# Mutating a nanobody against a Nitrincola DUF7352 protein

The target was a DUF7352 domain-containing protein from Nitrincola: MKTIRQVTLDAHKPVNELLLREGYRIVKTEFSLLNQSIVAWIEEPLRADLPLLPCFLKVIENSQPVPLVYEYVSSAFNPFESKAVHLFKVPESVARAEPTTLSAVA

The starting nanobody, numbered sequentially and not by an antibody scheme, was: DVQLVESGGGSVQAGGSLRLSCAASGRSISEFDMAWFRQAPGKEREFVVAIQLSLDERSYADSVKGRFTISVDNAKDTVYLQMNSLKPEDTAVYYCAAFYWEQVTLEWLDYWGLGTQVTVSS

Modelled complex:
Amino acid sequence: MKTIRQVTLDAHKPVNELLLREGYRIVKTEFSLLNQSIVAWIEEPLRADLPLLPCFLKVIENSQPVPLVYEYVSSAFNPFESKAVHLFKVPESVARAEPTTLSAVA
Amino acid sequence: DVQLVESGGGSVQAGGSLRLSCAASGRSISEFDMAWFRQAPGKEREFVVAIQLSLDERSYADSVKGRFTISVDNAKDTVYLQMNSLKPEDTAVYYCAAFYWEQVTLEWLDYWGLGTQVTVSS
Repeated sequence: MKTIRQVTLDAHKPVNELLLREGYRIVKTEFSLLNQSIVAWIEEPLRADLPLLPCFLKVIENSQPVPLVYEYVSSAFNPFESKAVHLFKVPESVARAEPTTLSAVA
Repeated sequence: DVQLVESGGGSVQAGGSLRLSCAASGRSISEFDMAWFRQAPGKEREFVVAIQLSLDERSYADSVKGRFTISVDNAKDTVYLQMNSLKPEDTAVYYCAAFYWEQVTLEWLDYWGLGTQVTVSS
């Protein structure tokens, strides 16, 4: 059996870290007009014997450059700013190597 | 695609109420974010309220909070706008809109009705 839940993401974070049951799938992104934020719909197995895995998600606006190693997930549209907003999965090695102290200043 | 037809507009005294309807055909309203906008003469079209059925969320402009309520009847593919405590400033043509984000083509699509006039006299 599987469940589907909504997860609100923060576009201001360098990366959003989630702990998700092995076998998870990100099904859809939407833009919440009420909260002016991105919501991901995540499908997870109802299997307590499966491990929780870290998942690192980054919100990228329409024209921002994206490293080749990032995996595209899905997109939504922010009608208040007339911008497409894209969700990417960041490899764990990259996400852990760039904590908040590393910053993209360089 | 989706066609939207508004009804329920008319003239009313200040403090009165009206209920607008937006009937959709061609596609189900459950596929869309649904909204009401309004445009007074000489002014830009302004956001009034939206409902995002997938998120079960309703977003109201500050000018109408507490006075206007959006609701839906999915079986009839109809969106309603209940307008209470009407003011002369609410006088406008009210438009129903349906918004769709096409994930495959990454396209924002919008569909509009022809509008219904609401006139509030003091």

Every structure and every effect on binding described here was computed, not measured.

1. The first design changed the binder's arginine 58 to isoleucine in CDR2 and aspartate 110 to glutamate in CDR3. Arg58 had only grazed target Leu34, and Asp110 had made no lasting contact. The mutations yielded a binder predicted to grip the target more firmly than the starting nanobody. Ile58 and Glu110 remained just as peripheral, so the contacts did not explain the gain. This design became the parent, the base for further mutations.

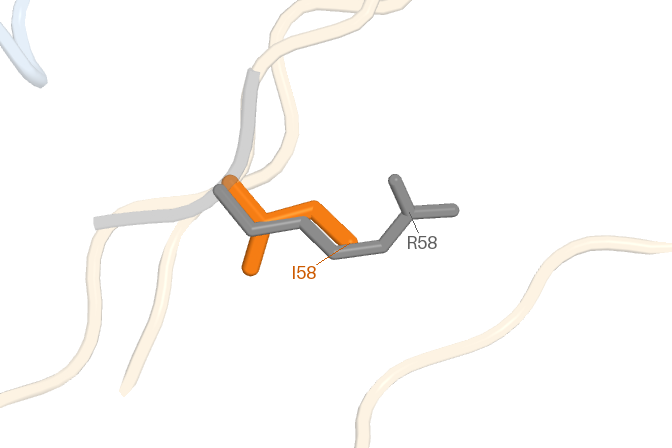
Arginine 58 to isoleucine, with the old side chain gray and the new one orange; target residues, blue in close-ups, are too distant to appear here. Dashes in these pictures mark polar contacts in a single prediction; the text goes by what most predictions agree on, which may be fewer bonds.

2. Tryptophan 108, a CDR3 residue that lay against target Phe77 and Pro79, was mutated to valine. In the computational screen, this was predicted to weaken binding. Val108 kept Phe77 but lost Pro79, and binder Gln103 lost its hydrogen bond to target Tyr72. Binder Phe47 and Phe99 picked up target Phe80 and Pro79, respectively, but apparently could not replace the broad indole ring.

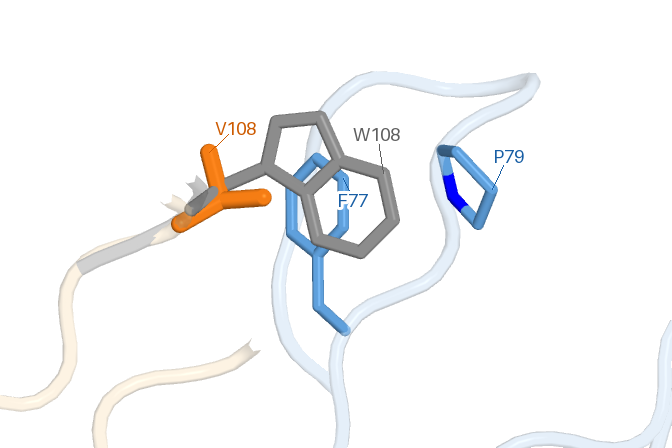
Tryptophan 108 to valine, beside target Phe77 and Pro79.

3. This design combined glutamine 52 to asparagine, isoleucine 58 to serine and tryptophan 108 to leucine. In CDR2, Gln52 had hydrogen-bonded to the backbone of target Phe31 and Leu33, and Ile58 had brushed target Leu34; Trp108 had covered target Phe77 and Pro79. Carrying these mutations, the nanobody was predicted to be a far weaker binder than the parent. It could not be placed reliably on the target. A shorter amide may have fallen short of the backbone, although the effects could not be separated.

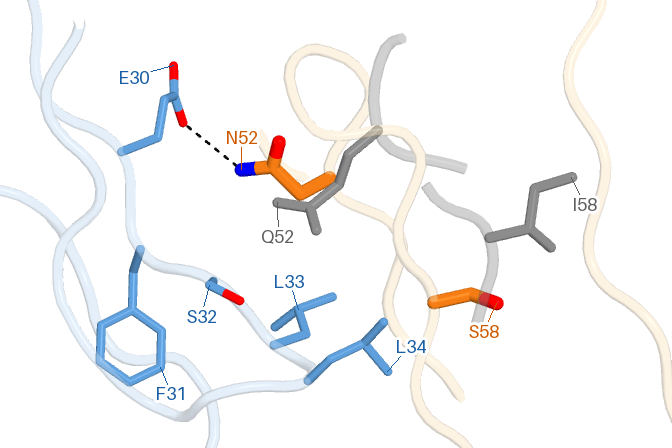
Glutamine 52 to asparagine and isoleucine 58 to serine, with target residues Glu30 through Leu34.

4. Glutamine 103 in CDR3 was mutated to tyrosine. The glutamine had rested on target Ser74 and Ser75, hydrogen-bonding to target Tyr72 and the Ser75 backbone. The mutation seemed to leave predicted affinity much lower. No dependable model of the complex emerged. A rigid aromatic ring was probably too bulky for a polar site that had suited a slender amide.

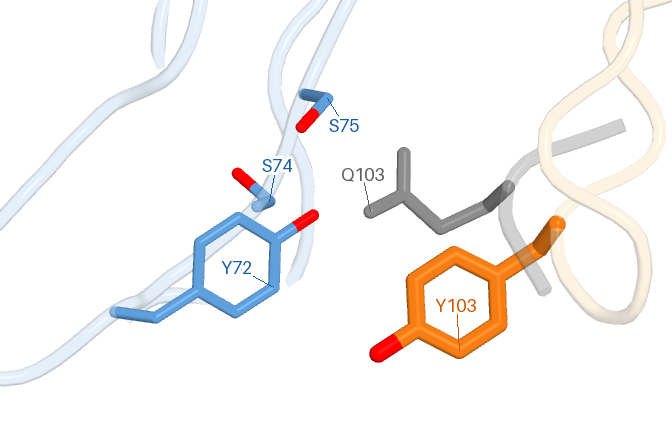
Glutamine 103 to tyrosine, overlaid on the parent's pose near target Tyr72, Ser74 and Ser75.

5. The next mutations were isoleucine 58 back to arginine, tryptophan 108 to threonine and glutamate 110 to phenylalanine. Of the old residues, only Trp108 had made substantial contact, with target Phe77 and Pro79. When assessed, the design fell far below the parent in predicted binding. Thr108 held only Phe77, Phe110 reached Pro79, and Arg58 stayed marginal, while framework Phe37 and Phe47 met target Phe80. The added aromatic contacts evidently did not offset the combined cost, which plausibly included the missing tryptophan.

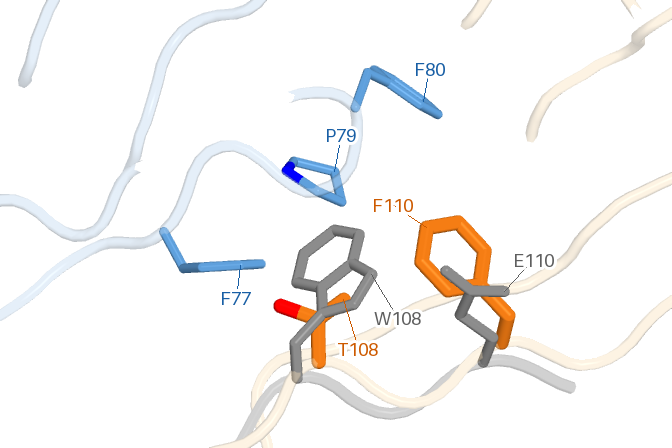
Tryptophan 108 to threonine and glutamate 110 to phenylalanine, with target Phe77, Pro79 and Phe80.

6. Serine 54 to asparagine was paired with tryptophan 108 to proline. Ser54, in CDR2, had hydrogen-bonded to target Glu30, and Trp108 had spanned target Phe77 and Pro79. The pair yielded a binder expected to hold the target less firmly than the parent. Asn54 merely skimmed target Gln6, Lys28, Glu30 and Trp41, and Pro108 touched Phe77 alone. Binder Gln103 also switched a hydrogen bond from target Tyr72 to Ser74. Either the lost bond to Glu30 or the smaller hydrophobic surface could have been responsible.

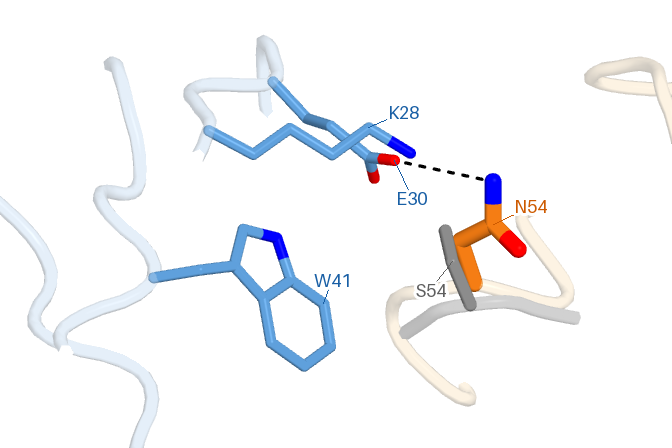
Serine 54 to asparagine, near target Lys28, Glu30 and Trp41.

7. This design changed glutamate 57 to aspartate, glutamine 103 to arginine and leucine 106 to alanine. Glu57, in CDR2, had hydrogen-bonded to target Ser32 and leaned on Leu34. In CDR3, Gln103 had bonded to target Tyr72 and Ser75, and Leu106 had lightly touched these and His86. With these mutations, the nanobody was probably a much weaker binder than the parent, by the computed result. Its position on the target was unresolved. Shortening the acid or crowding the Gln103 site with a long cation might each have broken hydrogen bonds.

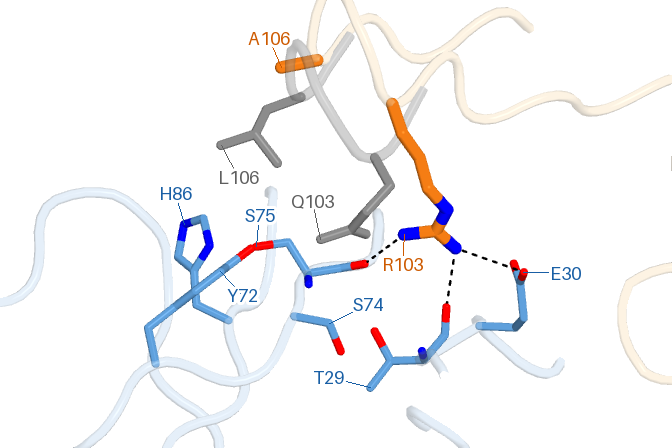
Glutamine 103 to arginine and leucine 106 to alanine, with target residues including Tyr72, Ser74, Ser75 and His86.

8. Serine 54 to asparagine was combined with serine 59 to threonine, both in CDR2. Ser54 had bonded to target Glu30, and Ser59 had sat against target Leu34. The nanobody carrying both was predicted to bind about as well as the parent, which was retained. Asn54 again lost the bond to Glu30, whereas Thr59 contacted target Leu33 and Leu34 and hydrogen-bonded to the Leu34 backbone. A loss and a gain may have cancelled, or both may have mattered little.

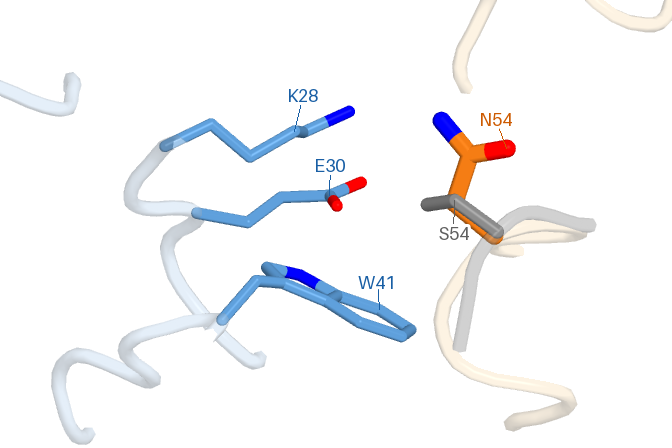
Serine 54 to asparagine, shown with target Lys28, Glu30 and Trp41.

9. The mutations here were glutamate 57 to methionine, serine 59 to leucine and leucine 106 to valine. Glu57 had bonded to target Ser32 and, like Ser59, touched target Leu34; Leu106 had grazed target Tyr72, Ser75 and His86. Together they appeared to leave modelled affinity far lower. No reliable binding arrangement was found. Methionine could not reproduce the carboxylate's hydrogen bonding, which offered one possible cause.

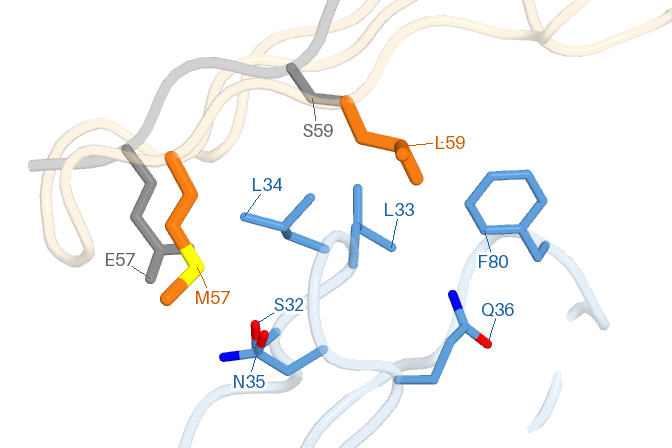
Glutamate 57 to methionine and serine 59 to leucine, with target Ser32 through Gln36 and Phe80.

10. Serine 54 to threonine and glutamate 57 to valine replaced the binder's hydrogen-bond partners for target Glu30 and Ser32, respectively. On assessment, the design greatly underperformed the parent in predicted binding. The complex was too uncertain for contacts to be read. Threonine kept a hydroxyl while valine had no polar group, which cast suspicion on position 57, though two β-branched residues might also have distorted the loop.

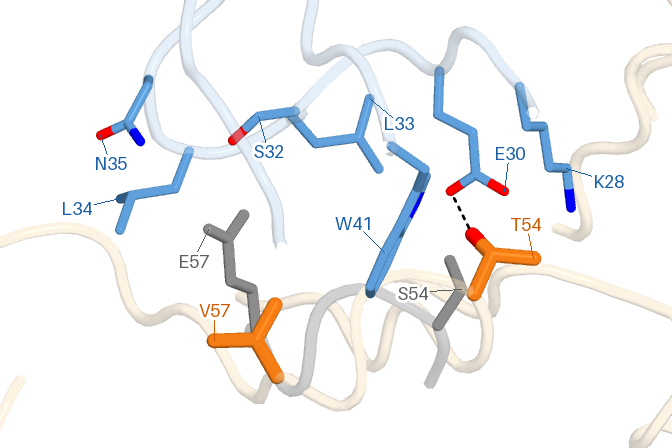
Serine 54 to threonine and glutamate 57 to valine, with target residues including Glu30, Ser32 and Leu34.

11. Glutamine 103, which had bonded to target Tyr72 and the Ser75 backbone while resting on Ser74 and Ser75, was mutated to asparagine. This yielded a binder predicted to grip about as firmly as the parent, and it was not carried forward. Asn103 kept only the backbone hydrogen bond. Set beside the tyrosine in design 4, this suggested that a compact amide reaching the target backbone mattered more than the bond to Tyr72.

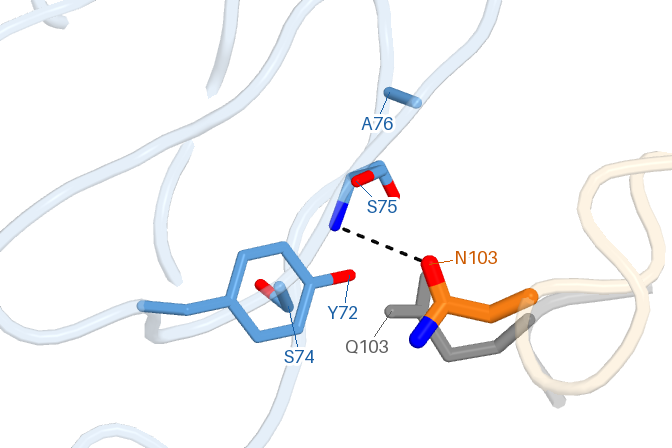
Glutamine 103 to asparagine, with target Tyr72, Ser74, Ser75 and Ala76.

12. Leucine 106, in glancing contact with target Tyr72, Ser75 and His86, was mutated to lysine. The screen predicted that this would weaken binding. Lys106 settled against Tyr72, and binder Phe47 and Phe99 gained contacts, but binder Trp101 lost its packing against target Ala76 and Phe77. The charged side chain may have shifted CDR3 at the expense of more useful interactions.

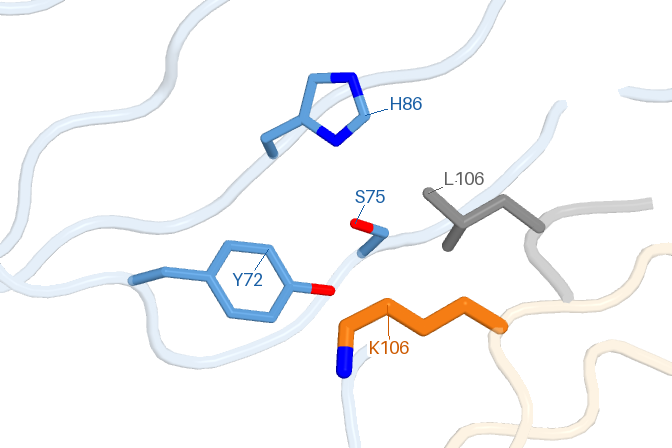
Leucine 106 to lysine, near target Tyr72, Ser75 and His86.

13. This design changed leucine 55 to isoleucine, isoleucine 58 to leucine and tryptophan 101 to phenylalanine. Leu55, in CDR2, had nestled among target Glu30, Ser32, Val39 and Trp41, while Ile58 was peripheral. Trp101, in CDR3, had lain along target Ser75, Ala76 and Phe77 and bonded to the Ser75 backbone. Carrying all three, the nanobody was expected to be a far weaker binder than the parent. It had no trustworthy docked structure. Altered branching at position 55 and loss of the indole at 101 were both plausible causes.

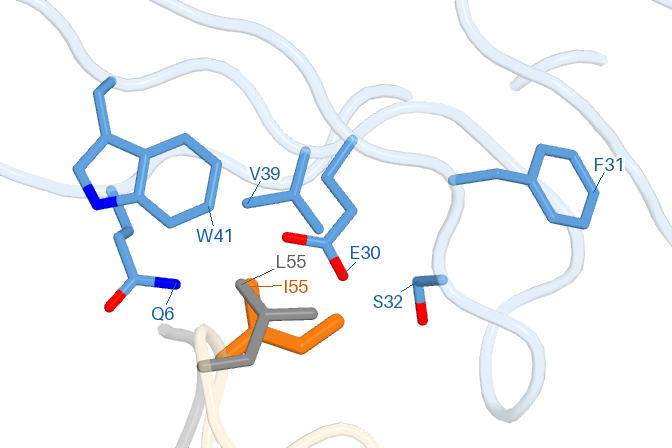
Leucine 55 to isoleucine, with target residues including Glu30, Ser32, Val39 and Trp41.

14. Leucine 106, at the fringe of target Tyr72, Ser75 and His86, was mutated to histidine. The change seemed to leave computed affinity lower. His106 made no persistent contact, although binder Phe47 gained target Phe80. Together with the lysine result, this hinted that a nonpolar leucine helped to seat CDR3 despite touching the target so lightly.

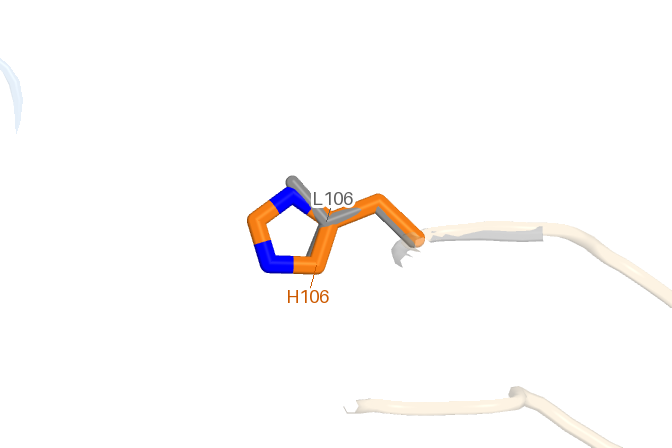
Leucine 106 to histidine, with the parent overlaid on the new pose and no target residue near enough to draw.

15. Leucine 55, which had fitted against target Glu30, Ser32, Val39 and Trp41, was mutated to valine. Assessed by computation, the binder performed far worse than the parent. No convincing placement on the target remained. Valine is shorter and branches nearer the backbone, so leucine's reach and shape were probably needed to cover Val39 and Trp41, a reading consistent with the isoleucine in design 13.

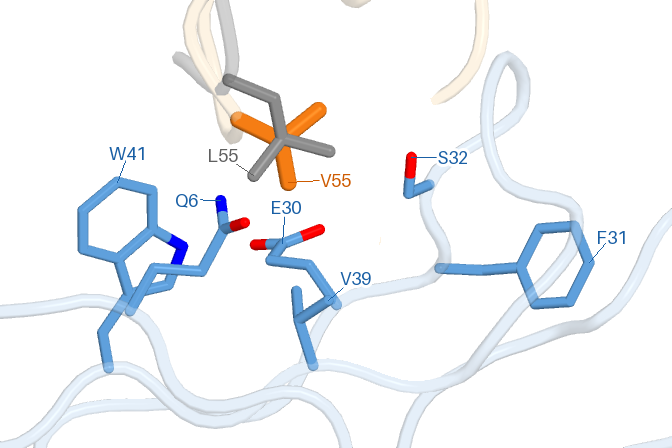
Leucine 55 to valine, with target residues including Glu30, Ser32, Val39 and Trp41.

16. Glutamate 57 to proline, tryptophan 101 to tyrosine and leucine 106 to glycine were made together. Glu57 had bonded to target Ser32, Trp101 had covered target Ser75 through Phe77, and Leu106 had made only light contact. They yielded a binder predicted to grip far less firmly than the parent. Its bound geometry could not be established. Besides removing side-chain contacts, rigid proline and flexible glycine may have reshaped both loops, so the tyrosine could not be judged separately.

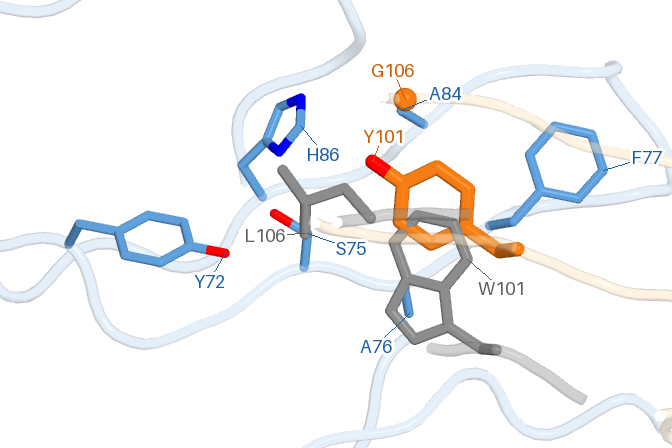
Tryptophan 101 to tyrosine and leucine 106 to glycine, with target residues including Tyr72, Ser75, Ala76 and Phe77.

17. This design combined aspartate 33 to isoleucine, serine 54 to asparagine and tryptophan 108 to proline. Asp33, in CDR1, had sat near the likewise negative target Glu30, to which Ser54 bonded; Trp108 had covered target Phe77 and Pro79. In the screen, the combination was predicted to strengthen binding, and it became the parent. Ile33 packed against target Phe31, Leu33 and Pro79, while Pro108 kept Phe77. Binder Asn54 and Gln52 both bonded to target Glu30, although Gln52 and Trp101 each gave up a bond to the target backbone. Design 6 had differed only in retaining Asp33, so the isoleucine accounted for the reversal, probably by relieving charge repulsion and filling a hydrophobic patch.

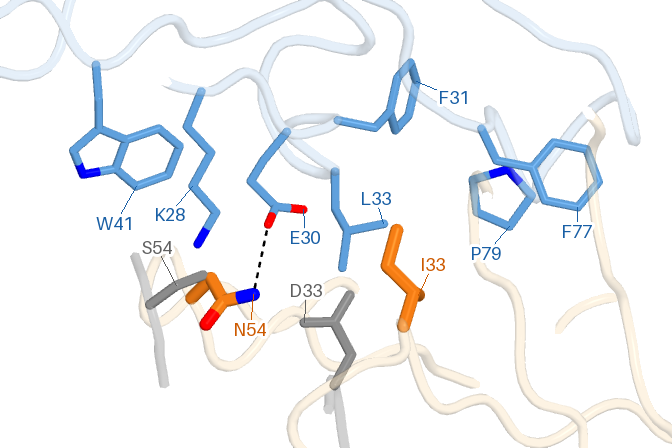
Serine 54 to asparagine and aspartate 33 to isoleucine, with target residues including Glu30, Phe31, Leu33 and Pro79.

18. Leucine 53, a CDR2 residue with no stable target contact, was mutated to arginine. Carrying this change, the nanobody was predicted to be a stronger binder than the parent, and it took the parent's place. Arg53 made no stable contact either. Elsewhere, binder Glu110 gained a hydrogen bond to target Ser82, binder Ile33 lost target Phe31, and binder Glu31 came near the like charge of target Glu30. A positive charge may have tempered this acidic neighbourhood, but the contacts gave no clear explanation.

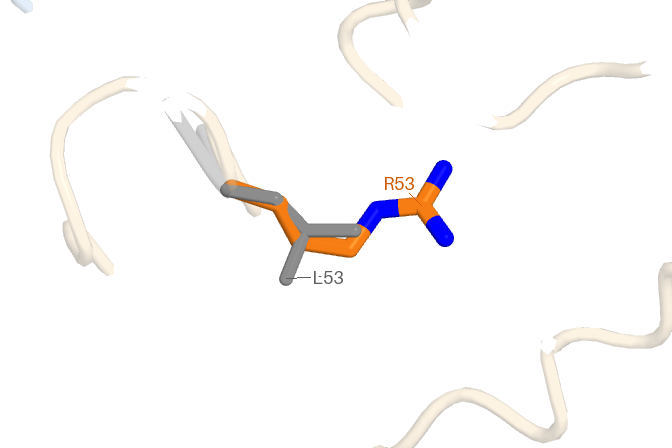
Leucine 53 to arginine, with no target residue close enough to be shown.

19. Glutamine 52 to phenylalanine was combined with phenylalanine 99 to valine and tyrosine 100 to leucine. Gln52 had bonded to target Glu30 and the Phe31 backbone and touched Leu33. In CDR3, Phe99 had rested on target Phe77 and Pro79, and Tyr100 had brushed Phe77. The mutations appeared to leave predicted affinity much lower. The nanobody could not be positioned with confidence. Loss of the glutamine's hydrogen bonds, reduced aromatic packing in CDR3, or both could have been the cause.

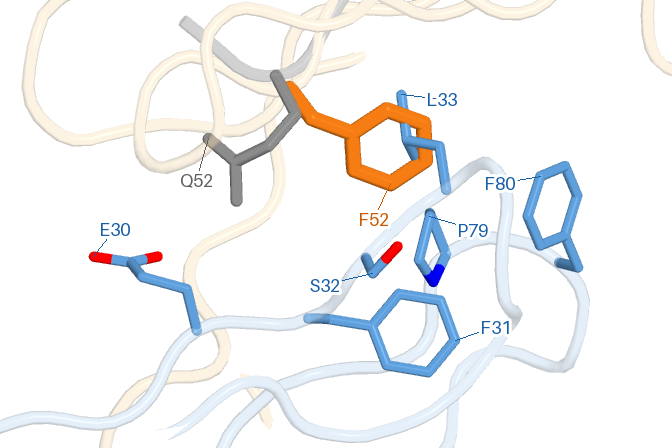
Glutamine 52 to phenylalanine, overlaid on the parent's pose near target Glu30 through Leu33, Pro79 and Phe80.

Design 18 was the best overall and was predicted to bind far better than the starting nanobody. It carried aspartate 33 to isoleucine, leucine 53 to arginine, serine 54 to asparagine, arginine 58 to isoleucine, tryptophan 108 to proline and aspartate 110 to glutamate.

Its sequence was: DVQLVESGGGSVQAGGSLRLSCAASGRSISEFIMAWFRQAPGKEREFVVAIQRNLDEISYADSVKGRFTISVDNAKDTVYLQMNSLKPEDTAVYYCAAFYWEQVTLEPLEYWGLGTQVTVSS

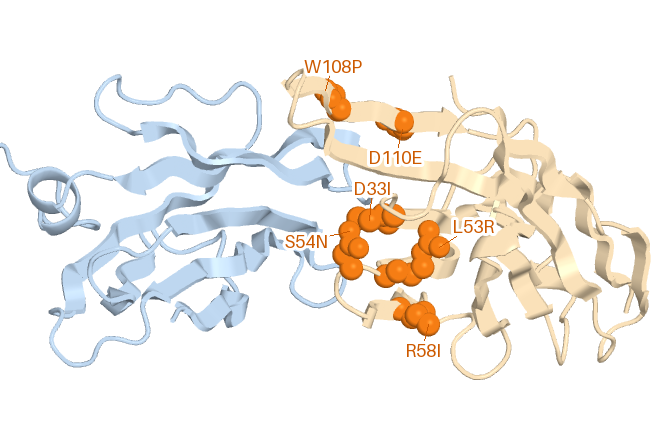
The whole final complex, with the target pale blue, the binder pale orange and the side chains that differ from the start as orange spheres.

Along target Glu30 through Leu34, the predictions favored hydrogen-bonding side chains in the binder's CDR2: glutamine at 52, serine or asparagine at 54 and glutamate at 57, although these positions were only ever changed in combinations. Beside them, they favored leucine at 55 against target Val39 and Trp41. Binder position 33 did better with isoleucine than with an acid, facing target Leu33 and Pro79 close to Glu30. Arginine at 53 and the pairing of Ile58 with Glu110 helped for less evident reasons.

In the binder's CDR3, the predictions favored keeping Trp101 along target Ser75 and Ala76, an amide at 103 to bond with the target's Ser75 backbone, and leucine at 106. Target Phe77, Pro79 and Phe80 took nonpolar cover from binder Phe99, Pro108 and Phe47. The changes to avoid were a shorter, β-branched residue at 55, a bulky one at 103, lysine or histidine at 106, and a smaller replacement for Trp108 unless Ile33 accompanied it, as it did the proline.